Client: How does a nanobody grip a surface where greasy and aromatic side chains lie beside charged loops? My target is a germin-like protein from Nicotiana.

Target sequence: MGIAQLGVPNIFGTRIGVADVFNMPGLNTQGVSMARVDFDRDGLDPPYTHPRATEIIFVKEGALVAGFITTDNVFVNKLITKGEVFVFPRGLIHFQFNIGRGNATIIVAFNSQNPGVQLIAISMFASRPQILEEVVAR

Starting nanobody: EVQLVESGGGLVQAGGSLRLSCVASGISLDGNLLAWYRQPPGNERDWVATIILQYPVYADSVKGRFTVSRDNAKNTLYLQMNSLEPEDTATYYCWDSKSKIWGQGTLVTVSS

Predicted starting complex, target first:
């Protein structure tokens, strides 16, 4: 099993293949994991945090905006293309957005076998973003 | 039904300014990644600017001249375009990351 095999796109237009301790038990106690993210045109990795890991990405194909927000509310961002690398410090809100005319692909590495993910906008209300946005009564 | 409606386009002389608006109905824009794209005549749609929360990012070709902003109370995305040049001539579209819909577009023509 590997991360080259990806599922259907999520509602943000991305396909994510993850190699972490839950699907590759050989990673247990090794302190690393990886992912591959494929972006459709206009695909988004939405603002989220990895509470247990720093994330480094490598752009395999395409052009993206990558950014994170510091604890002082400073927005650090860069337009990155094939061959470039970007680092998202542990716990910071971050995102990637495909700005190119075609698909984009990144390879992701984490310094944790189980980085965790918490979506910023979605976690405030529900596990289903579309339902959260349209119908959720308060 | 969810709709995005762009407005504010028109004919302007080079060096001029325009402010585009994109009003959403049927969906809240609050918390969404929002973007402006443009489609020059005879060309593909190109990314112009994105706003994530309150943080903007711009294509190099418009950086320093265009400003994207949002007004969540009015459910509206704005694009302030200054120092317009003929190459800015295009139909401008807004895009919302949650609904993934496009508006009808608003035409901007910059004459020399």

Consultant: It must cover hydrophobic surface while leaving charges with partners or water. All structures and outcomes here are computed, not measured, and real binding may differ. Numbering is sequential along each chain, with no antibody scheme.

Client: Is binding worse or better with the binder edits leucine 33 to proline, leucine 53 to proline, tyrosine 55 to phenylalanine and tyrosine 58 to phenylalanine?

Consultant: Far worse than the start, our first reference, in the prediction. Originally Leu33 in CDR1 rests on target Leu44 and Phe97, and Tyr55 in CDR2 on target Ile69 and Phe75. The variant has no reliable placement. Prolines may distort the loops, but no edit is isolated.

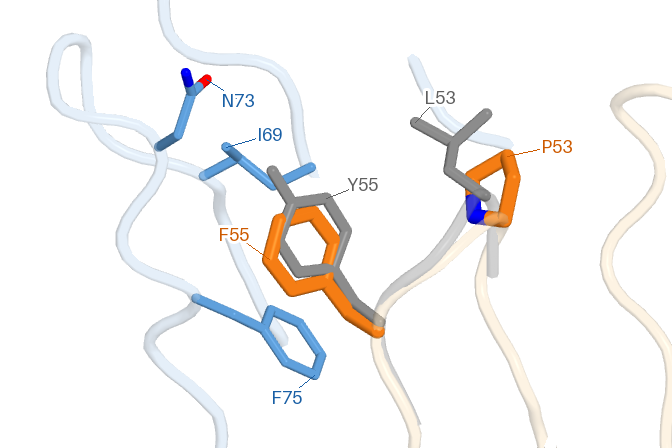
Tyrosine 55 to phenylalanine and leucine 53 to proline are overlaid on the reference pose, old side chains gray and new orange, with target Ile69, Asn73 and Phe75 blue. Only one of the repeated predictions is pictured each time, with dashes for its possible hydrogen bonds; some don't hold up in repeat predictions, and the text doesn't count them.

Client: Could lysine 100 to methionine weaken the interaction?

Consultant: Yes, it is predicted to weaken it greatly. Lys100 in CDR3 hydrogen-bonds to the backbone of target Ile11 and Phe12. Methionine's side chain cannot donate such bonds, which may be why the model finds no convincing complex.

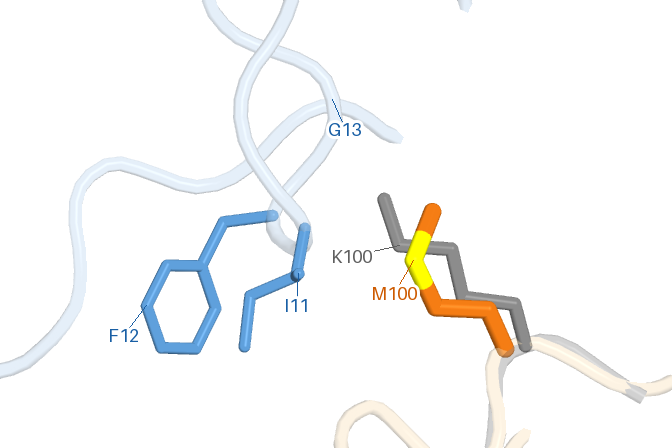
Lysine 100 to methionine is overlaid on the reference pose near target Ile11, Phe12 and Gly13.

Client: Should a variant with isoleucine 27 to proline, glycine 31 to leucine, tyrosine 55 to lysine and tyrosine 58 to leucine bind worse than the reference?

Consultant: Yes, far worse as modelled, with its position uncertain. Only Tyr55 among these makes substantial contact beforehand. Lysine plausibly suits its greasy patch poorly, though the other edits may contribute.

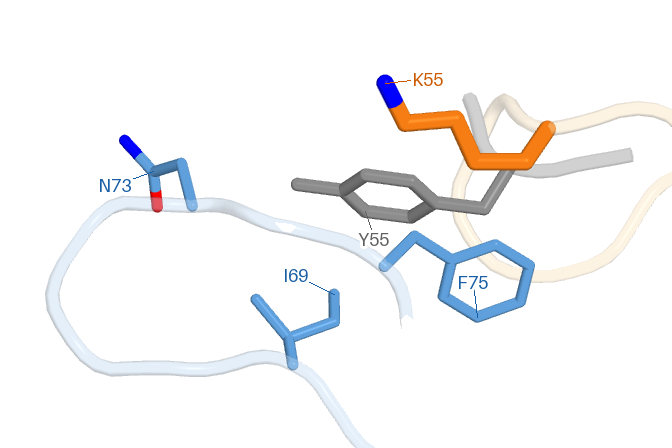
Tyrosine 55 to lysine is shown with target Ile69, Asn73 and Phe75.

Client: True or false: with leucine 33 to phenylalanine, threonine 50 to isoleucine, valine 57 to alanine and serine 97 to leucine, it no longer binds as well.

Consultant: False; predicted binding improves, and this becomes the reference. Phe33 keeps target Leu44 and trades Phe97 for Phe12, Pro47 and Ile122. Ile50 settles against target Phe97, and Leu97 against target Phe12 and Leu44, where their polar predecessors hardly reach. Ala57 keeps target Phe75 but loses Val65. Broader hydrophobic cover probably helps, though the pose shifts and the edits share the credit.

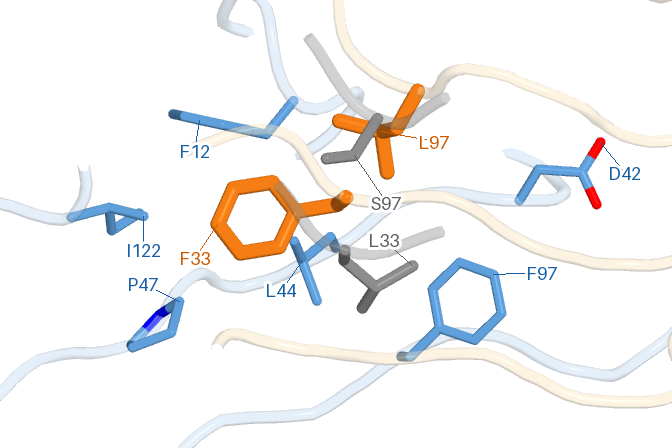
Leucine 33 to phenylalanine and serine 97 to leucine appear with target Phe12, Leu44, Pro47 and Ile122.

Client: Is binding worse or better with glycine 31 to lysine, leucine 34 to valine, glutamine 54 to glutamate and lysine 98 to isoleucine?

Consultant: Better in the model, so all four carry forward. Lys98 has no stable partner, whereas Ile98 lies against target Ile11 and Phe12, plausibly extending CDR3's hydrophobic cover. Lys31 only grazes the target, and Val34 and Glu54 make no lasting contact. Binder Ile52 also gains target Leu44, and binder Leu53 gains target Ile120.

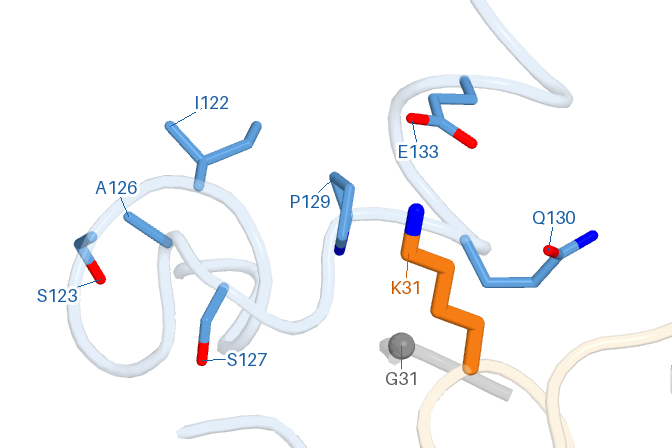
Glycine 31 to lysine is shown with target Ser123 and Ser127.

Client: Could tyrosine 55 to lysine, alanine 57 to methionine, leucine 97 to tryptophan and isoleucine 98 to arginine weaken the interaction?

Consultant: Yes, a large loss is expected, and no dependable pose emerges. The replaced residues cover target Ile69, Phe75, Phe12, Leu44 and Ile11. Added charge or bulk could spoil those nonpolar contacts.

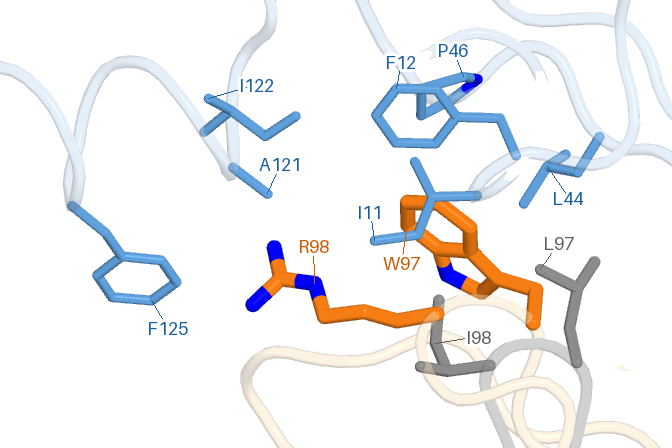
Leucine 97 to tryptophan and isoleucine 98 to arginine appear with target Ile11, Phe12 and Leu44.

Client: Should the glutamate 54 to aspartate variant bind worse?

Consultant: No, it is predicted to bind about the same, and the reference stays. Neither acid holds on to the target, so shortening this CDR2 side chain probably matters little.

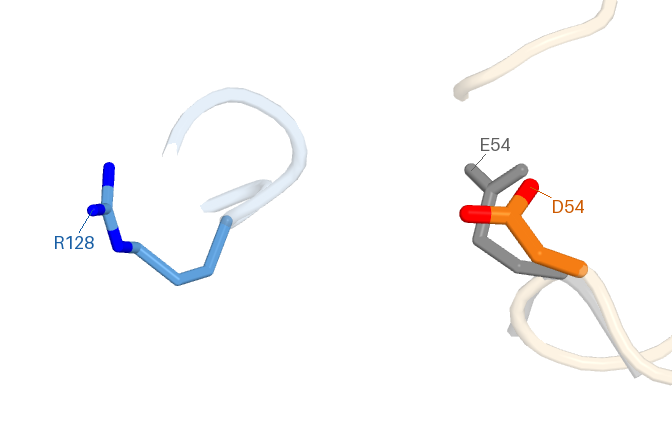
Glutamate 54 to aspartate is shown with target Arg128.

Client: True or false: isoleucine 52 to leucine, leucine 53 to phenylalanine, tyrosine 55 to phenylalanine and isoleucine 98 to valine leave it binding less well.

Consultant: True, far less well by prediction. Leu52 keeps target Phe95 but loses Leu44 and Pro47, and Val98 loses target Ile11. Meanwhile Phe53 adds target Met124, and Phe55 target Asn73. The chemistry hardly changes, which suggests that shape matters, though the responsible edit is unclear.

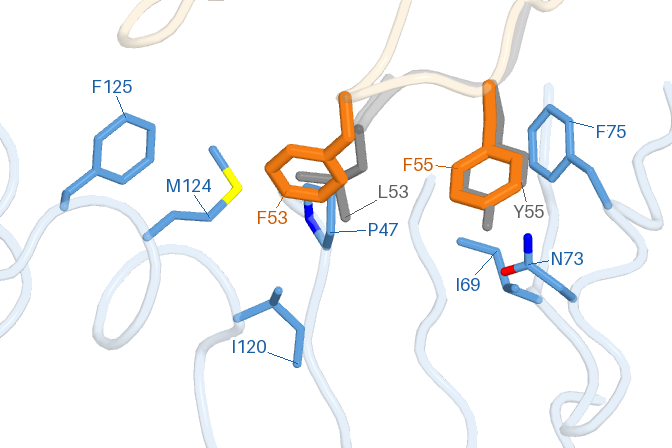
Leucine 53 to phenylalanine and tyrosine 55 to phenylalanine appear with target Pro47, Ile69, Phe75 and Met124.

Client: Is binding worse or better with aspartate 30 to serine, phenylalanine 33 to aspartate, leucine 53 to phenylalanine and alanine 57 to leucine?

Consultant: Far worse as computed, without a trustworthy pose. Phe33 sits among target Phe12, Leu44 and Pro47, where a carboxylate would shed water without finding a partner. That is one plausible cause among the four edits.

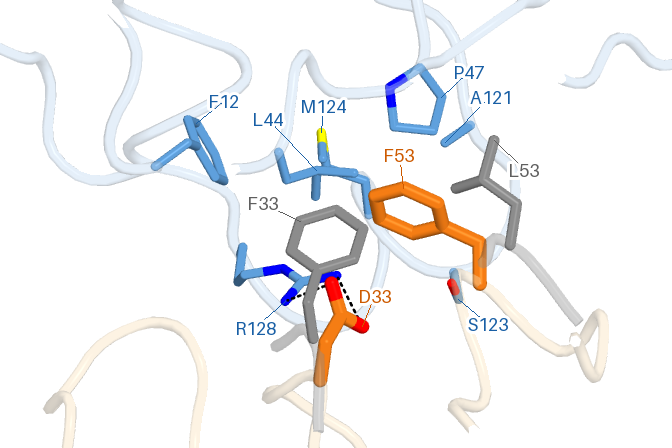
Leucine 53 to phenylalanine and phenylalanine 33 to aspartate appear with target Phe12, Leu44, Pro47 and Met124.

Client: Could alanine 57 to isoleucine weaken the interaction?

Consultant: Yes, predicted binding falls sharply. Alanine meets only target Phe75, while isoleucine adds Val65 and Phe95, and binder Leu53 swaps target Ile120 for Ile69. The added contacts don't explain the loss; perhaps the bulk displaces CDR2.

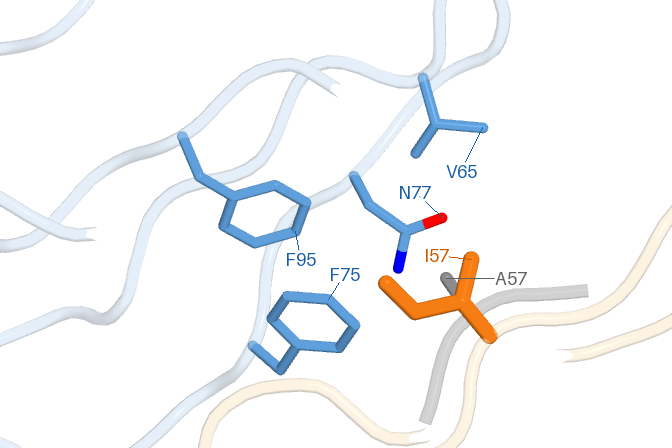
Alanine 57 to isoleucine is shown with target Val65, Phe75 and Phe95.

Client: In deciding what to keep, should we expect leucine 97 to arginine to bind worse?

Consultant: Yes, it is predicted to be worse than the reference. Arg97 retains target Phe12 and Leu44 and adds hydrogen bonds to the target backbone at Phe12 and Asp42. However, binder Ile52 loses target Leu44, and binder Ile98 loses target Ile11. The bonds may not repay placing a charge in greasy surroundings.

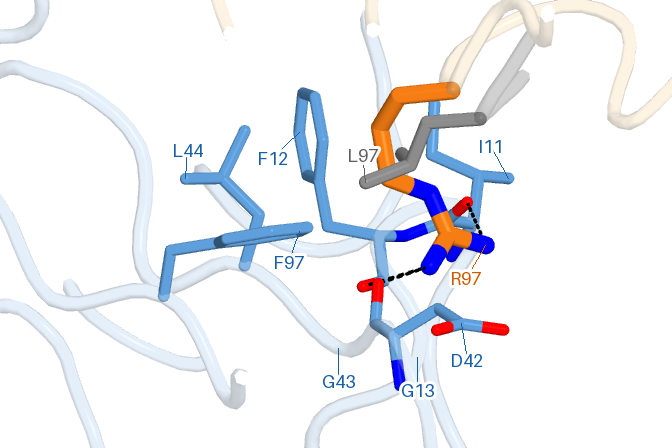
Leucine 97 to arginine is shown with target Phe12, Asp42 and Leu44.

Client: True or false: binding suffers with lysine 31 to histidine, tyrosine 55 to isoleucine, tryptophan 95 to arginine and isoleucine 98 to lysine.

Consultant: True, modelled binding is weaker. Arg95 forms a salt bridge with target Asp42, which Trp95 simply leans on, and Lys98 still meets target Ile11 and Phe12. But Ile55 loses target Ile69, binder Leu97 loses target Phe12, and His31 has no regular partner. Lost packing may outweigh the charge pair.

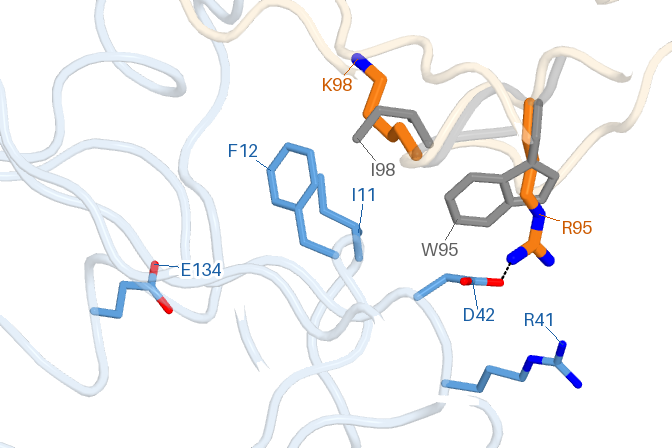
Isoleucine 98 to lysine and tryptophan 95 to arginine appear with target Ile11, Phe12 and Asp42.

Client: Is binding worse or better with isoleucine 52 to tryptophan?

Consultant: Better by prediction, making this the reference. Trp52 keeps target Pro47 and Phe95, gives up Leu44, and adds Ile69, Ile93 and Ile120. Its broad ring seems to span this hydrophobic patch more fully. The pose shifts, with binder Phe33 exchanging target Phe12 for Phe95 and Ile122, and binder Leu53 leaving target Pro47 and Ile120.

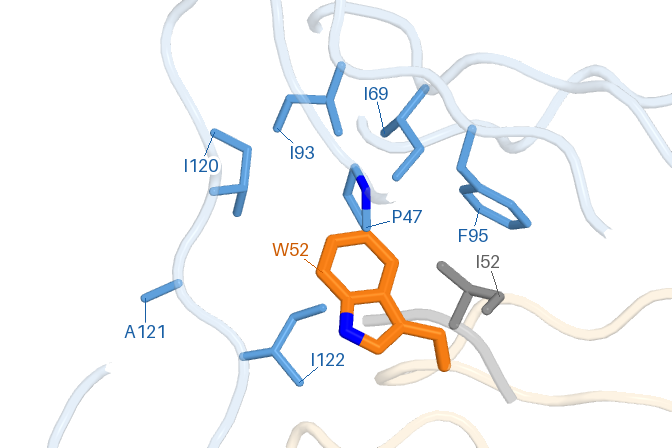
Isoleucine 52 to tryptophan is shown with target Pro47, Ile69, Ile93, Phe95 and Ile120.

Client: Could tryptophan 52 to serine weaken the interaction?

Consultant: Yes, severely, according to the model, which can no longer place the binder with confidence. Small, polar serine presumably leaves the patch around target Phe95 uncovered.

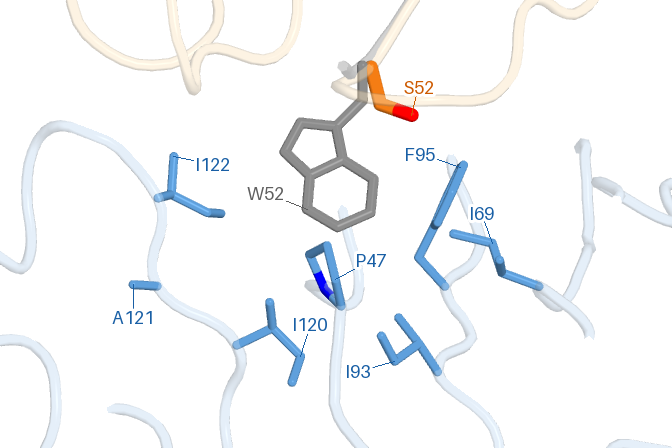
Tryptophan 52 to serine is overlaid on the reference pose near target Pro47, Ile93 and Phe95.

Client: Should a variant with phenylalanine 33 to leucine, tryptophan 52 to valine, tyrosine 55 to threonine and alanine 59 to leucine bind worse?

Consultant: Yes, far worse is the prediction, with no settled pose. Three interface rings disappear, including Tyr55, which in this reference also hydrogen-bonds to target Asn73. Their loss probably matters more than replacing Ala59, which merely brushes target Leu79.

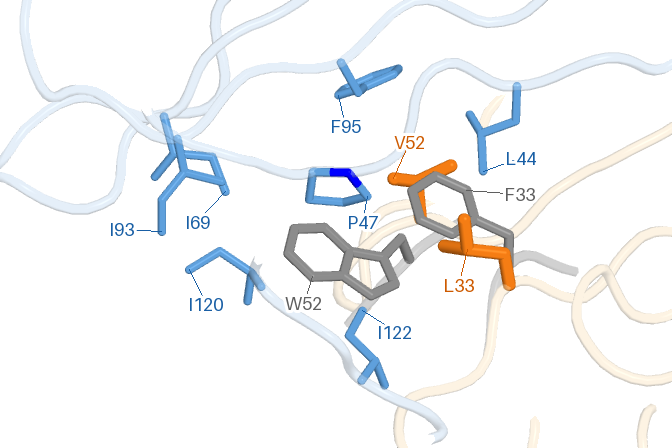
Tryptophan 52 to valine and phenylalanine 33 to leucine appear with target Leu44, Pro47 and Phe95.

Client: True or false: with proline 56 to glycine, it no longer binds as well.

Consultant: False; expected binding is about equal, and the reference stays. Either residue only skims target Phe75 and Asn77, so the proline ring seems dispensable.

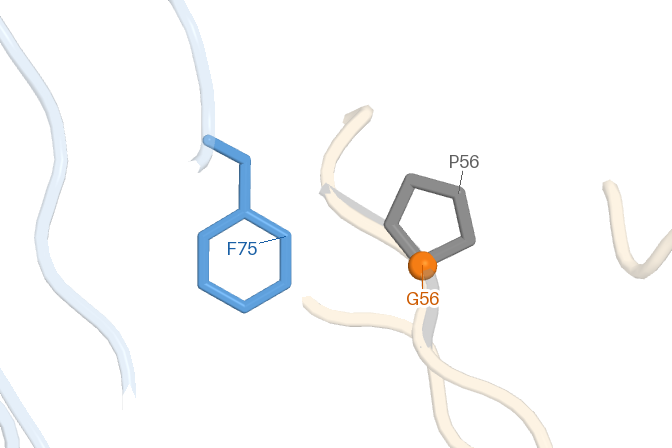
Proline 56 to glycine is shown with target Phe75.

Client: Which design comes out best?

Consultant: The one carrying Lys31, Phe33, Val34, Ile50, Trp52, Glu54, Ala57, Leu97 and Ile98. It is predicted to bind far better than the start, with a confidently modelled interface.

Its sequence: EVQLVESGGGLVQAGGSLRLSCVASGISLDKNFVAWYRQPPGNERDWVAIIWLEYPAYADSVKGRFTVSRDNAKNTLYLQMNSLEPEDTATYYCWDLISKIWGQGTLVTVSS

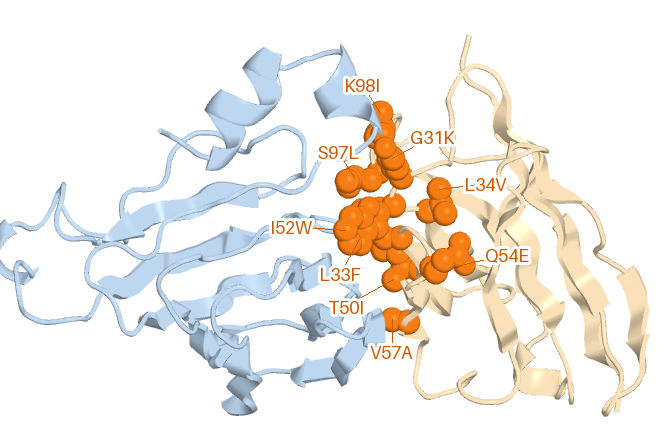
The whole final complex shows the target pale blue, the binder pale orange and side chains that differ from the start as orange spheres.

Client: What does this target want from a binder?

Consultant: The predictions favor an aromatic core: Trp52 over target Pro47, Ile93 and Phe95, Phe33 over target Leu44 and Ile122, and Tyr55 over target Ile69 and Phe75. Aliphatic residues extend it, with Ile50 on target Phe97 and Leu97 on target Phe12 and Leu44. Only the gain from Trp52 is isolated.

They also favor a hydrogen-bond donor, Lys100, for the target backbone at Ile11. In the framework, Tyr37, Glu44 and Asp46 pair with target Asp42, Arg41 and Arg101 respectively, and Trp47 covers target Leu79 and Ile99, though no round tests these.

They disfavor a small polar residue at binder position 52, bulk at 57, arginine at 97 and, judging only from combined edits, charge at 33 or 55. Extra contacts alone do not ensure better predicted binding.